# Shaping a minibinder against a bacterial glutathione S-transferase

The target is a glutathione S-transferase family protein from a Myxococcales bacterium. Its site combines an exposed, partly greasy helix with loops rich in charged residues.

Target sequence: MLTLYIADYASVPVIRCSPPSWMAHLTLAEKGLAHRVVRLRFDAGEHRTPEMLALNPRGSVPILVDGEQVVHETLALLEYVEFVHPAPALLPPGAPARGLALTRLHEAGVLKDHGRALFGHLMRGGEASETAALGAAFEAELGLWEQAVADQPWVAGPRLSLADIAVFTYVACAVQLGLDLGRWPCMAAFYTRMRRRSAVRATWPETWTTPPPATPPWPQAESFTRP

The starting binder was a helical protein of 88 residues: SEAFRRELFRQAQILYRGFRRAKRNGDDPVPAFDNFLRWNDRHGRGEPAYRGTRASVLEARAVAARGPAALDEAQAALEKFLDRYFNN

Predicted structure:
């Protein structure tokens, strides 16, 4: 029995989603794995009860419980699921392709860091006037991911991998806040490809019921800042 | 209660915004901490998170009180506390 502990998306301010939680949920859905989902209200501190801290002393989610095995740290959780349930594969076989996919998966941690800085500032109630550098850093990182999908459909090659799942969840949060992917046409195409997947539809945050705003709450890069 | 948790969240955002404004303007940020602490003492004493919230905010306040050279460290401490409730 798989039990996945994630954030209750309605309890997460501003973005109304949790990319680490969604990454884990989406990975289970792509694997077609039967699982139970426990949603924890962050605004109620449910992720920091003694029971939850016994599973993860840092008090973060996602947490996967697989029988007696407890796995936390999002990227470790994704790799654990791939290891225990290798089909359908979300990492390629063979050293060159697997090496690239693992590189991209861990590079998605850089996008995560920029997303956490930008979205975290907004979620803390920080003023929009202080978002320019944070937005610019996030968008510069998107430029690198644009290059990764410039000549292939997925960030690590011809087939979907864990790296695509990790990148997609942070990009989706930015899009839902109003980011226009038009400046990154290959990322826009990647986003559309991900959106078409049944696992993405099945795990799409229930909080995201309306069209995103026309513009994000940070200034987008202007033409003079293009590479 | 849900109503208290929403107000705690709102008060935490007011603190963060007040701290950031004071830091940006070269003003003393300590009053923003004191406003939160007074609110929490008045309304939070019966809540399970009262002591932990108070301790975390006092820690960040103590760093901020050291003066302008400590404000980056104070910001990091305050963000760590807030992220406990707003980020995962």
């Amino acid at each position: 029995m798989l039990t996945l502990y994630i954030a209750d998306y309605a309890s997460v301010p501003v973005i109304r989603c949790s990319p680490p939680s969604w990454m884990a949920h989406l990975t289970l859905a792509e694997k077609g794995l039967a699982h139970r989902v426990v949603r924890l209200r962050f605004d109620a501190g449910e992720h920091r009860t003694p029971e939850m801290l016994a599973l993860n002393p840092r008090g973060s989610v996602p947490i996967l419980v697989d029988g007696e095995q407890v796995v936390h740290e999002t990227l470790a959780l994704l790799e654990y699921v791939e290891f225990v349930h290798p089909a359908p594969a979300l990492l390629p076989p063979g050293a060159p392709a697997r090496g690239l996919a693992l590189t991209r998966l861990h590079e998605a941690g850089v996008l995560k860091d920029h997303g956490r800085a930008l979205f975290g500032h907004l979620m803390r109630g920080g003023e929009a006037s202080e978002t320019a550098a944070l937005g610019a850093a996030f968008e510069a990182e998107l430029g690198l991911w644009e290059q990764a999908v410039a000549d292939q459909p997925w960030v690590a090659g011809p087939r979907l991998s864990l790296a695509d799942i990790a990148v997609f969840t942070y990009v989706a949060c930015a899009v839902q806040l109003g980011l226009d992917l038009g400046r990154w046409p290959c990322m826009a195409a990647f986003y559309t490809r991900m959106r078409r997947r049944s696992a993405v539809r099945a795990t799409w945050p229930e909080t995201w019921t309306t069209p995103p705003p026309a513009t994000p709450p940070w200034p987008q890069a202007e033409s003079f800042t293009r590479p | 209660s849900e109503a208290f948790r929403r107000e705690l969240f709102r008060q935490a955002q007011i603190l963060y915004r007040g701290f950031r404004r004071a830091k940006r303007n070269g003003d003393d940020p300590v009053p923003a901490f004191d406003n939160f602490l007074r609110w929490n003492d008045r309304h939070g004493r019966g809540e399970p998170a009262y002591r932990g919230t108070r301790a975390s905010v006092l820690e960040a306040r103590a760093v901020a009180a050291r003066g302008p050279a400590a404000l980056d460290e104070a910001q990091a401490a305050l963000e760590k506390f807030l992220d406990r409730y707003f980020n995962n």

All structures and binding outcomes here were predicted by computer, and none has been measured.

## The first and fourth helices

The first variant changed the binder's glutamate 2 to valine and glutamine 13 to histidine, and predicted binding was sharply reduced. Glu2 had formed a salt bridge with target Arg41, and Gln13 had hydrogen-bonded to the backbone of target Met123. The variant could not be placed reliably, so the starting design remained the current lead.

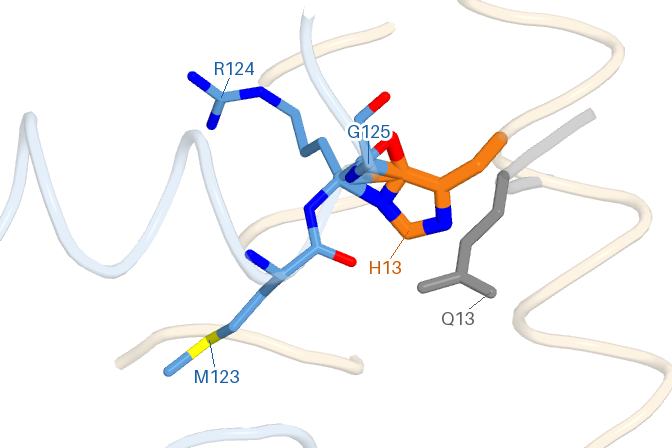
Glutamine 13 to histidine near target Met123, Arg124 and Gly125, with the old side chain gray, the new one orange and target residues blue. Dashes in these pictures mark polar contacts in a single prediction; some don't hold up in repeat predictions, and the text doesn't count them.

Mutating glutamine 13 to arginine and arginine 84 to aspartate gave a large predicted gain. Arg13 kept the hydrogen bond to target Met123. On the fourth helix, Arg84 had sat close to the similarly charged target Arg48, whereas Asp84 formed a salt bridge with it. Turning repulsion into attraction is a plausible cause, though the mutations were not separated. Both entered the current lead.

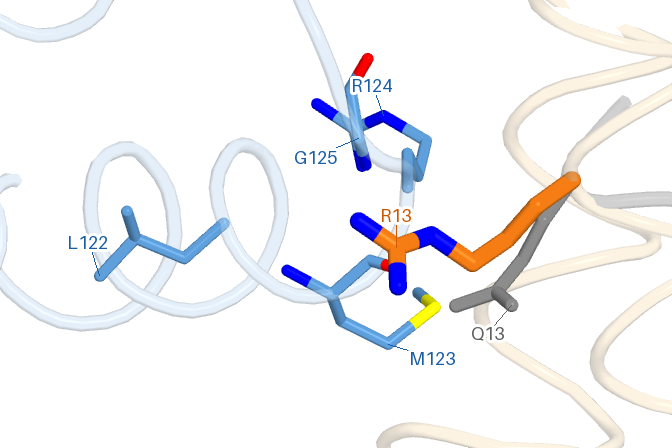
Glutamine 13 to arginine beside target Met123, Arg124 and Gly125.

## The binder's C-terminal end

With tyrosine 85 to tryptophan and asparagine 88 to leucine, predicted binding was essentially unchanged. Trp85 spread across target Phe42, Gly45, His47 and Arg48, but lacked Tyr85's backbone hydrogen bond to target Asp43. Leu88 reached target Ala7, Val12 and Ser18. The extra contact brought no net benefit, and neither mutation was kept.

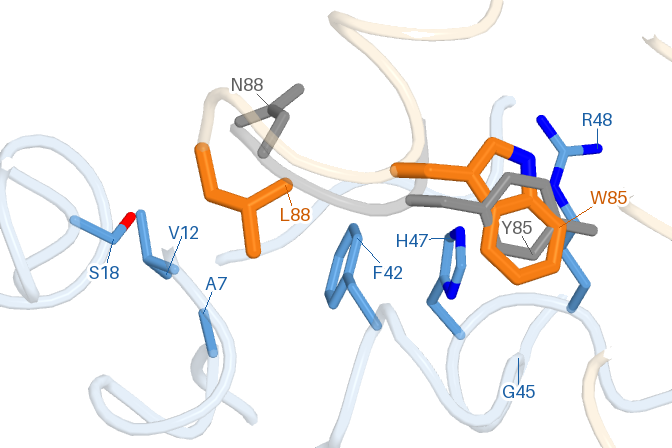
Tyrosine 85 to tryptophan and asparagine 88 to leucine among target Val12, Phe42, His47 and Arg48.

Returning arginine 13 to glutamine while changing asparagine 87 to phenylalanine improved predicted binding. Position 13 made the same hydrogen bond either way. Asn87 had touched only target Met123, while Phe87 also lay against Arg116, Phe119 and Gly120. An aromatic ring probably suits this largely nonpolar surface, although its effect was not isolated. This variant became the current lead.

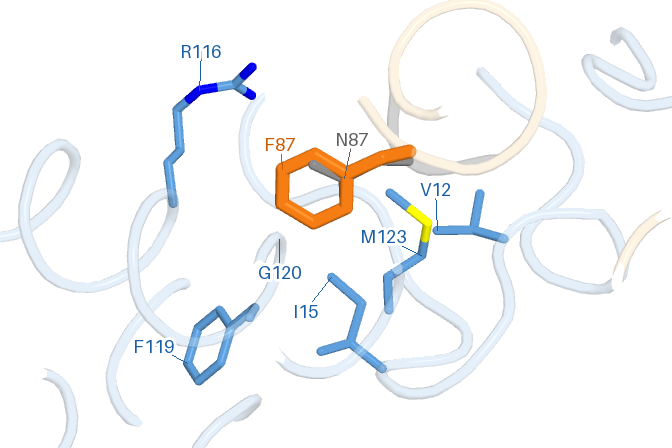
Asparagine 87 to phenylalanine against target Arg116, Phe119, Gly120 and Met123.

Tyrosine 85 to aspartate was predicted to diminish binding greatly. Asp85 gained a salt bridge with target Arg48, but the backbone bond to target Asp43 disappeared, and binder Leu82 and Phe86 lost contact with target Met123. The ring may have helped seat this end of the helix.

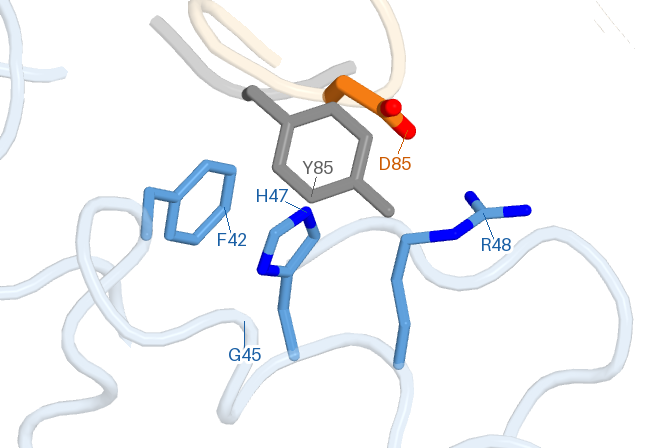
Tyrosine 85 to aspartate near target Phe42, Gly45, His47 and Arg48.

## Charged contacts across the site

Combining glutamate 2 to lysine with alanine 49 to glycine produced a predicted loss. Lys2 put a positive charge beside target Arg41, and Gly49, on the third helix, gave up alanine's contact with target Ala44. The binder shifted, and its Arg5 lost a salt bridge with target Asp43.

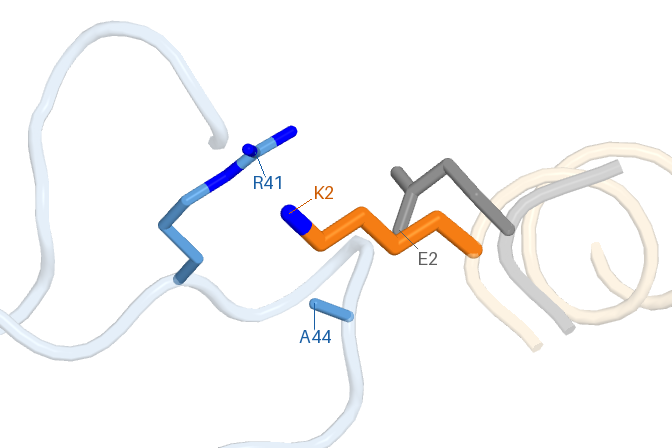
Glutamate 2 to lysine near target Arg41 and Ala44, with the old binder overlaid on the new pose.

For aspartate 83 to arginine with phenylalanine 87 to aspartate, the predicted effect was strongly negative. Asp83 had paired with target Arg124, which an arginine would be expected to repel, and Asp87 put a charge where the ring had covered a greasy patch. No dependable binding arrangement emerged to check either explanation.

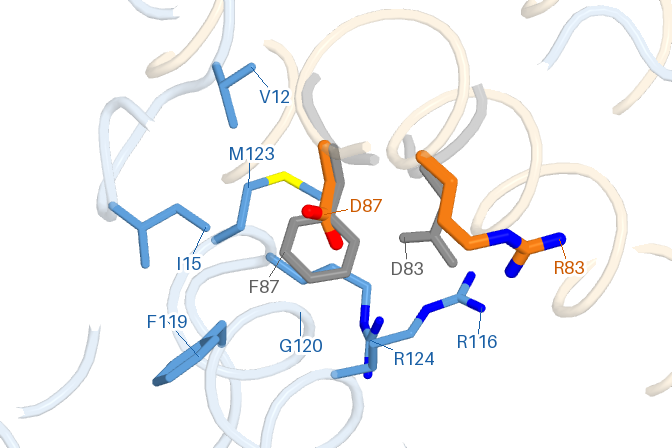
Aspartate 83 to arginine and phenylalanine 87 to aspartate near target Phe119, Met123 and Arg124.

Arginine 24 to tyrosine, together with aspartate 83 to serine, brought a large predicted loss. Both mutations removed a charge used in a salt bridge, Arg24's with target Glu127 and Asp83's with target Arg124. The binder's placement became uncertain.

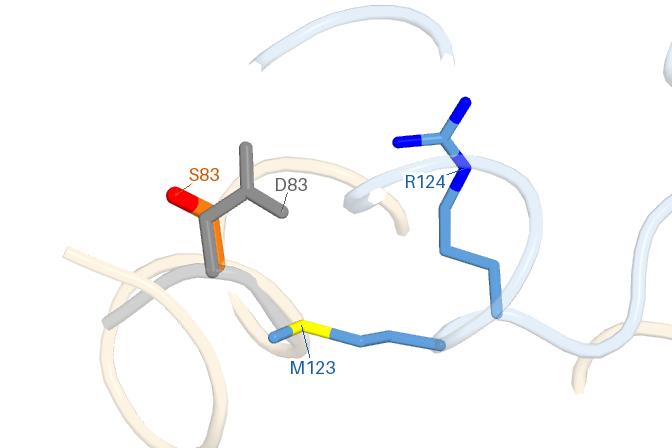
Aspartate 83 to serine beside target Met123 and Arg124.

The next variant carried arginine 5 to aspartate and tyrosine 16 to aspartate, and predicted binding fell steeply. Arg5 had paired with target Asp43 despite lying near target Arg41, and Tyr16 had rested against target Arg124. The model found no convincing fit, leaving each mutation's share unclear.

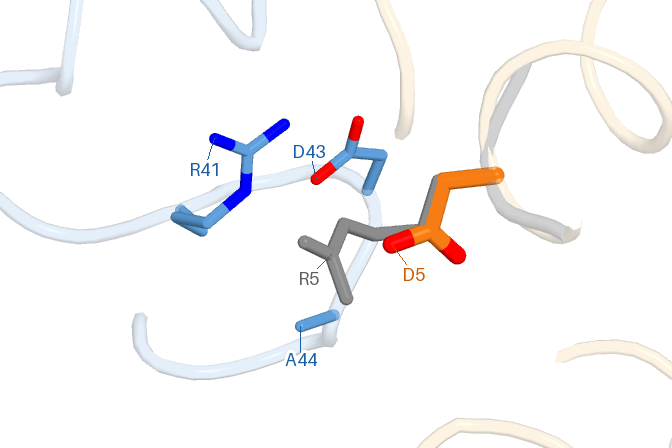
Arginine 5 to aspartate near target Arg41, Asp43 and Ala44, with the variant overlaid on the earlier design's pose.

Pairing arginine 5 to aspartate with alanine 49 to valine was also predicted to diminish binding greatly. Asp5 only grazed target Asp43, now a like charge, and Val49 did not hold the contact with target Ala44. Losing the salt bridge may have outweighed any relief from repulsion by target Arg41.

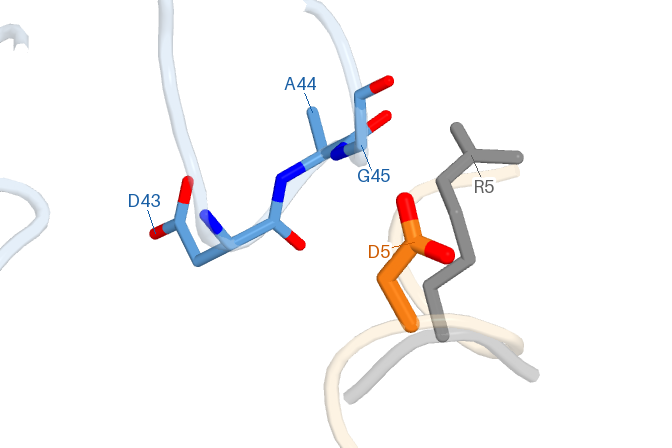
Arginine 5 to aspartate near target Asp43, Ala44 and Gly45, with the old binder overlaid on the new pose.

Glutamate 2 to lysine with tyrosine 85 to phenylalanine had a strongly negative predicted effect. Lys2 again faced target Arg41, and binder Arg5 again lost its salt bridge. Phe85 merely brushed target Phe42 and Asp43, without the backbone hydrogen bond. The missing hydroxyl cannot be blamed on this evidence alone.

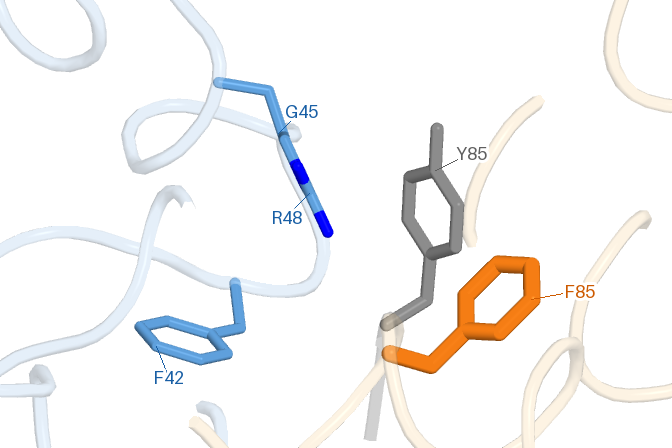
Tyrosine 85 to phenylalanine near target Phe42, Gly45 and Arg48.

On its own, glutamate 2 to leucine reduced predicted binding. Leu2 leaned on target Asp43 instead of pairing with target Arg41, and the binder moved. Since even an uncharged replacement fared worse, the acid itself probably helped. The current lead stayed as it was.

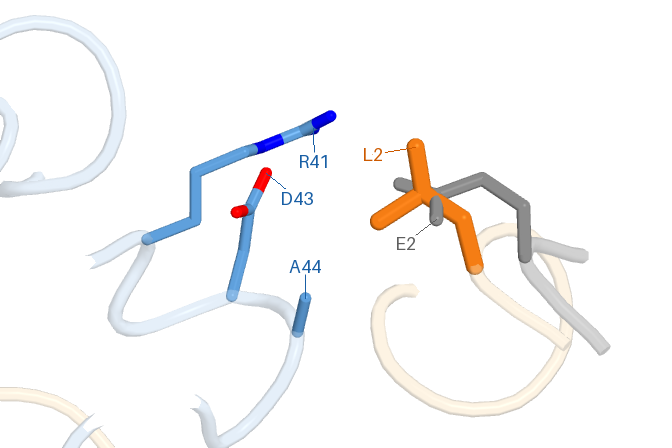
Glutamate 2 to leucine near target Arg41, Asp43 and Ala44, with the old binder overlaid on the new pose.

## Around the target's Met123 and the following loop

Changing arginine 17 to lysine and phenylalanine 87 to valine led to a large predicted loss. Lys17 still touched target Gly125 but lacked arginine's hydrogen bond to its backbone. Val87 reached only target Met123, leaving the rest of the ring's patch uncovered. Either could have contributed.

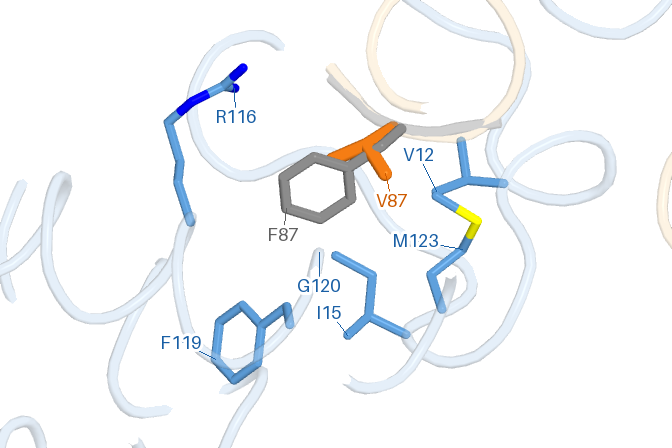
Phenylalanine 87 to valine near target Arg116, Phe119, Gly120 and Met123.

Arginine 24 to lysine left predicted binding about the same and was not adopted. The salt bridge with target Glu127 faded to a marginal contact, suggesting that this pairing mattered little, at least while the positive charge remained.

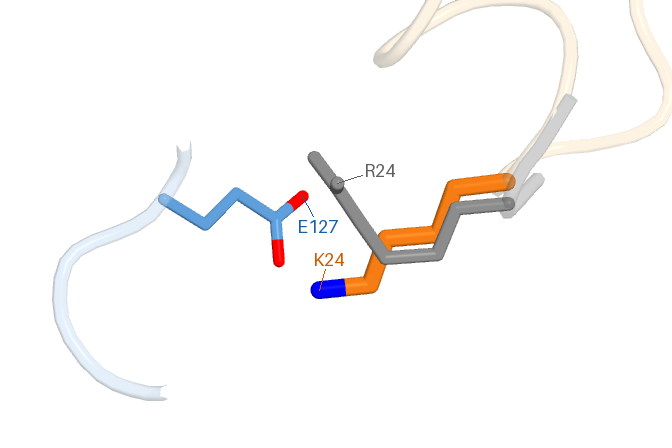
Arginine 24 to lysine opposite target Glu127.

Leucine 82 to methionine was predicted to boost binding. Both side chains lay against target Met123 and Arg124, so the contacts do not explain the difference, though the longer, more flexible methionine may have fitted more snugly. Met82 joined the current lead.

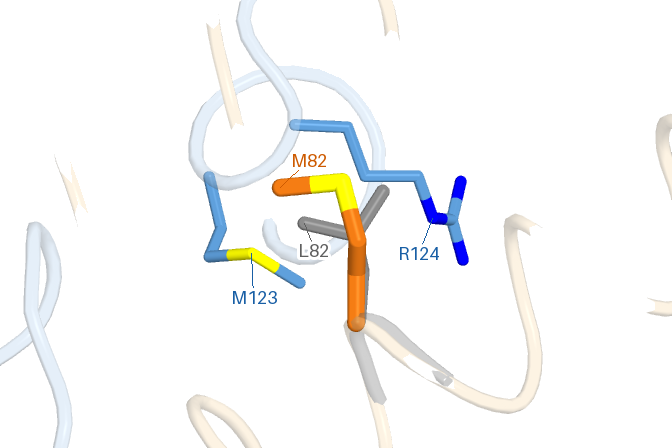
Leucine 82 to methionine against target Met123 and Arg124.

## The loops flanking the site

Alanine 49 to methionine sharply reduced predicted binding. Met49 still touched target Ala44, but binder Tyr85 lost contact with target Gly45, and binder Asn88 lost a hydrogen bond to the backbone of target Val61. The added bulk may have nudged the binder's tail out of place.

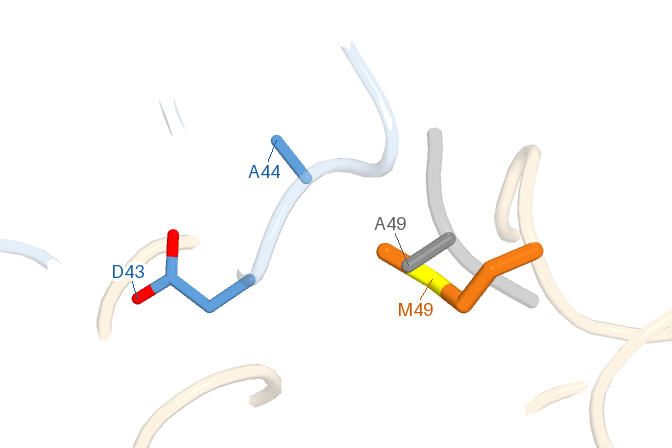
Alanine 49 to methionine beside target Asp43 and Ala44.

After lysine 80 to glutamine, predicted binding held level. Lys80 had been near the positive target Arg48, while Gln80 made no lasting contact. That repulsion was apparently minor, and the current lead kept its lysine.

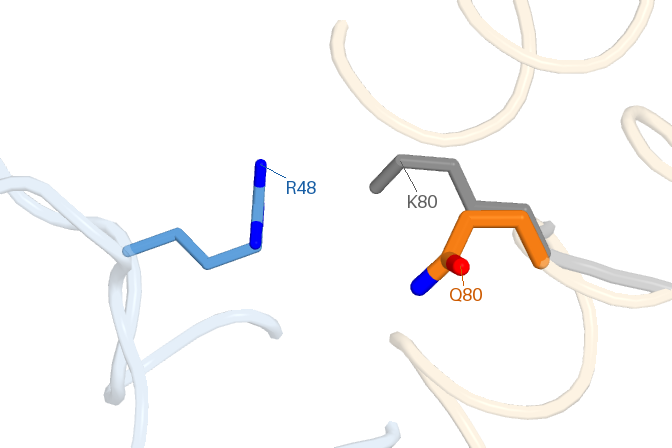
Lysine 80 to glutamine near target Arg48.

Arginine 17 to leucine caused a large predicted loss. Leucine's side chain could not donate the hydrogen bond to target Gly125 and scarcely reached the loop. With lysine also having missed that bond, arginine's reach and hydrogen-bonding tip appeared important.

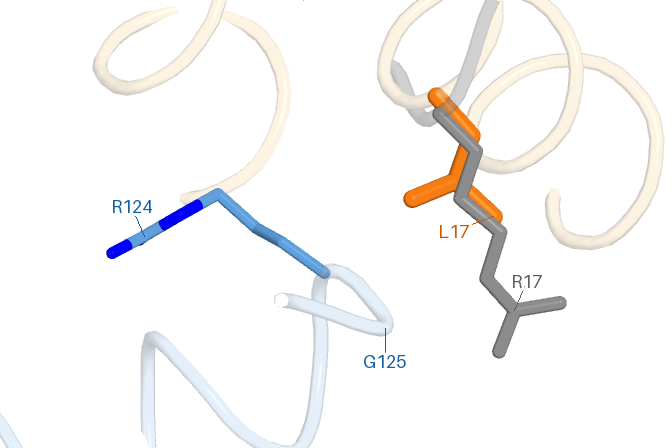
Arginine 17 to leucine near target Arg124 and Gly125.

## What this target wants

The best design carried three mutations from the start: leucine 82 to methionine, arginine 84 to aspartate and asparagine 87 to phenylalanine. Its interface was modelled with confidence, and its predicted binding was greatly improved.

Final sequence: SEAFRRELFRQAQILYRGFRRAKRNGDDPVPAFDNFLRWNDRHGRGEPAYRGTRASVLEARAVAARGPAALDEAQAALEKFMDDYFFN

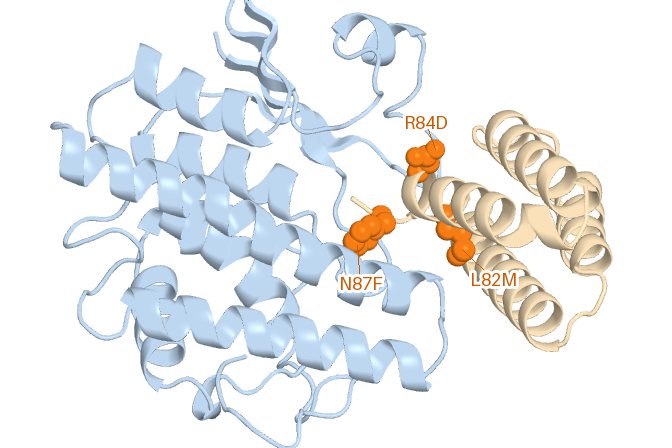
The final complex, with the target pale blue, the binder pale orange and side chains that differ from the start as orange spheres.

The predictions favor a nonpolar cluster around target Met123, built from binder Phe9, Met82, Phe86 and Phe87, with a large ring at 87 extending to target Phe119. On the first helix, they favor Arg17 for the backbone of target Gly125, and a donor such as glutamine or arginine at 13 for the backbone of target Met123.

Around that cluster, they favor complementary charges: binder Asp83 for target Arg124 and binder Arg5 for target Asp43, although neither was mutated alone. Acids are also preferred at binder positions 2 and 84, near target Arg41 and Arg48, even though those salt bridges did not persist in the final model. Positions 24 and 80 tolerated modest changes.

The predictions argue against bulk at binder position 49, where alanine fared best, against aspartate in place of Tyr85 or leucine in place of Arg17, and probably against a small or charged residue at 87. A new salt bridge is not expected to help if it costs the packing around it.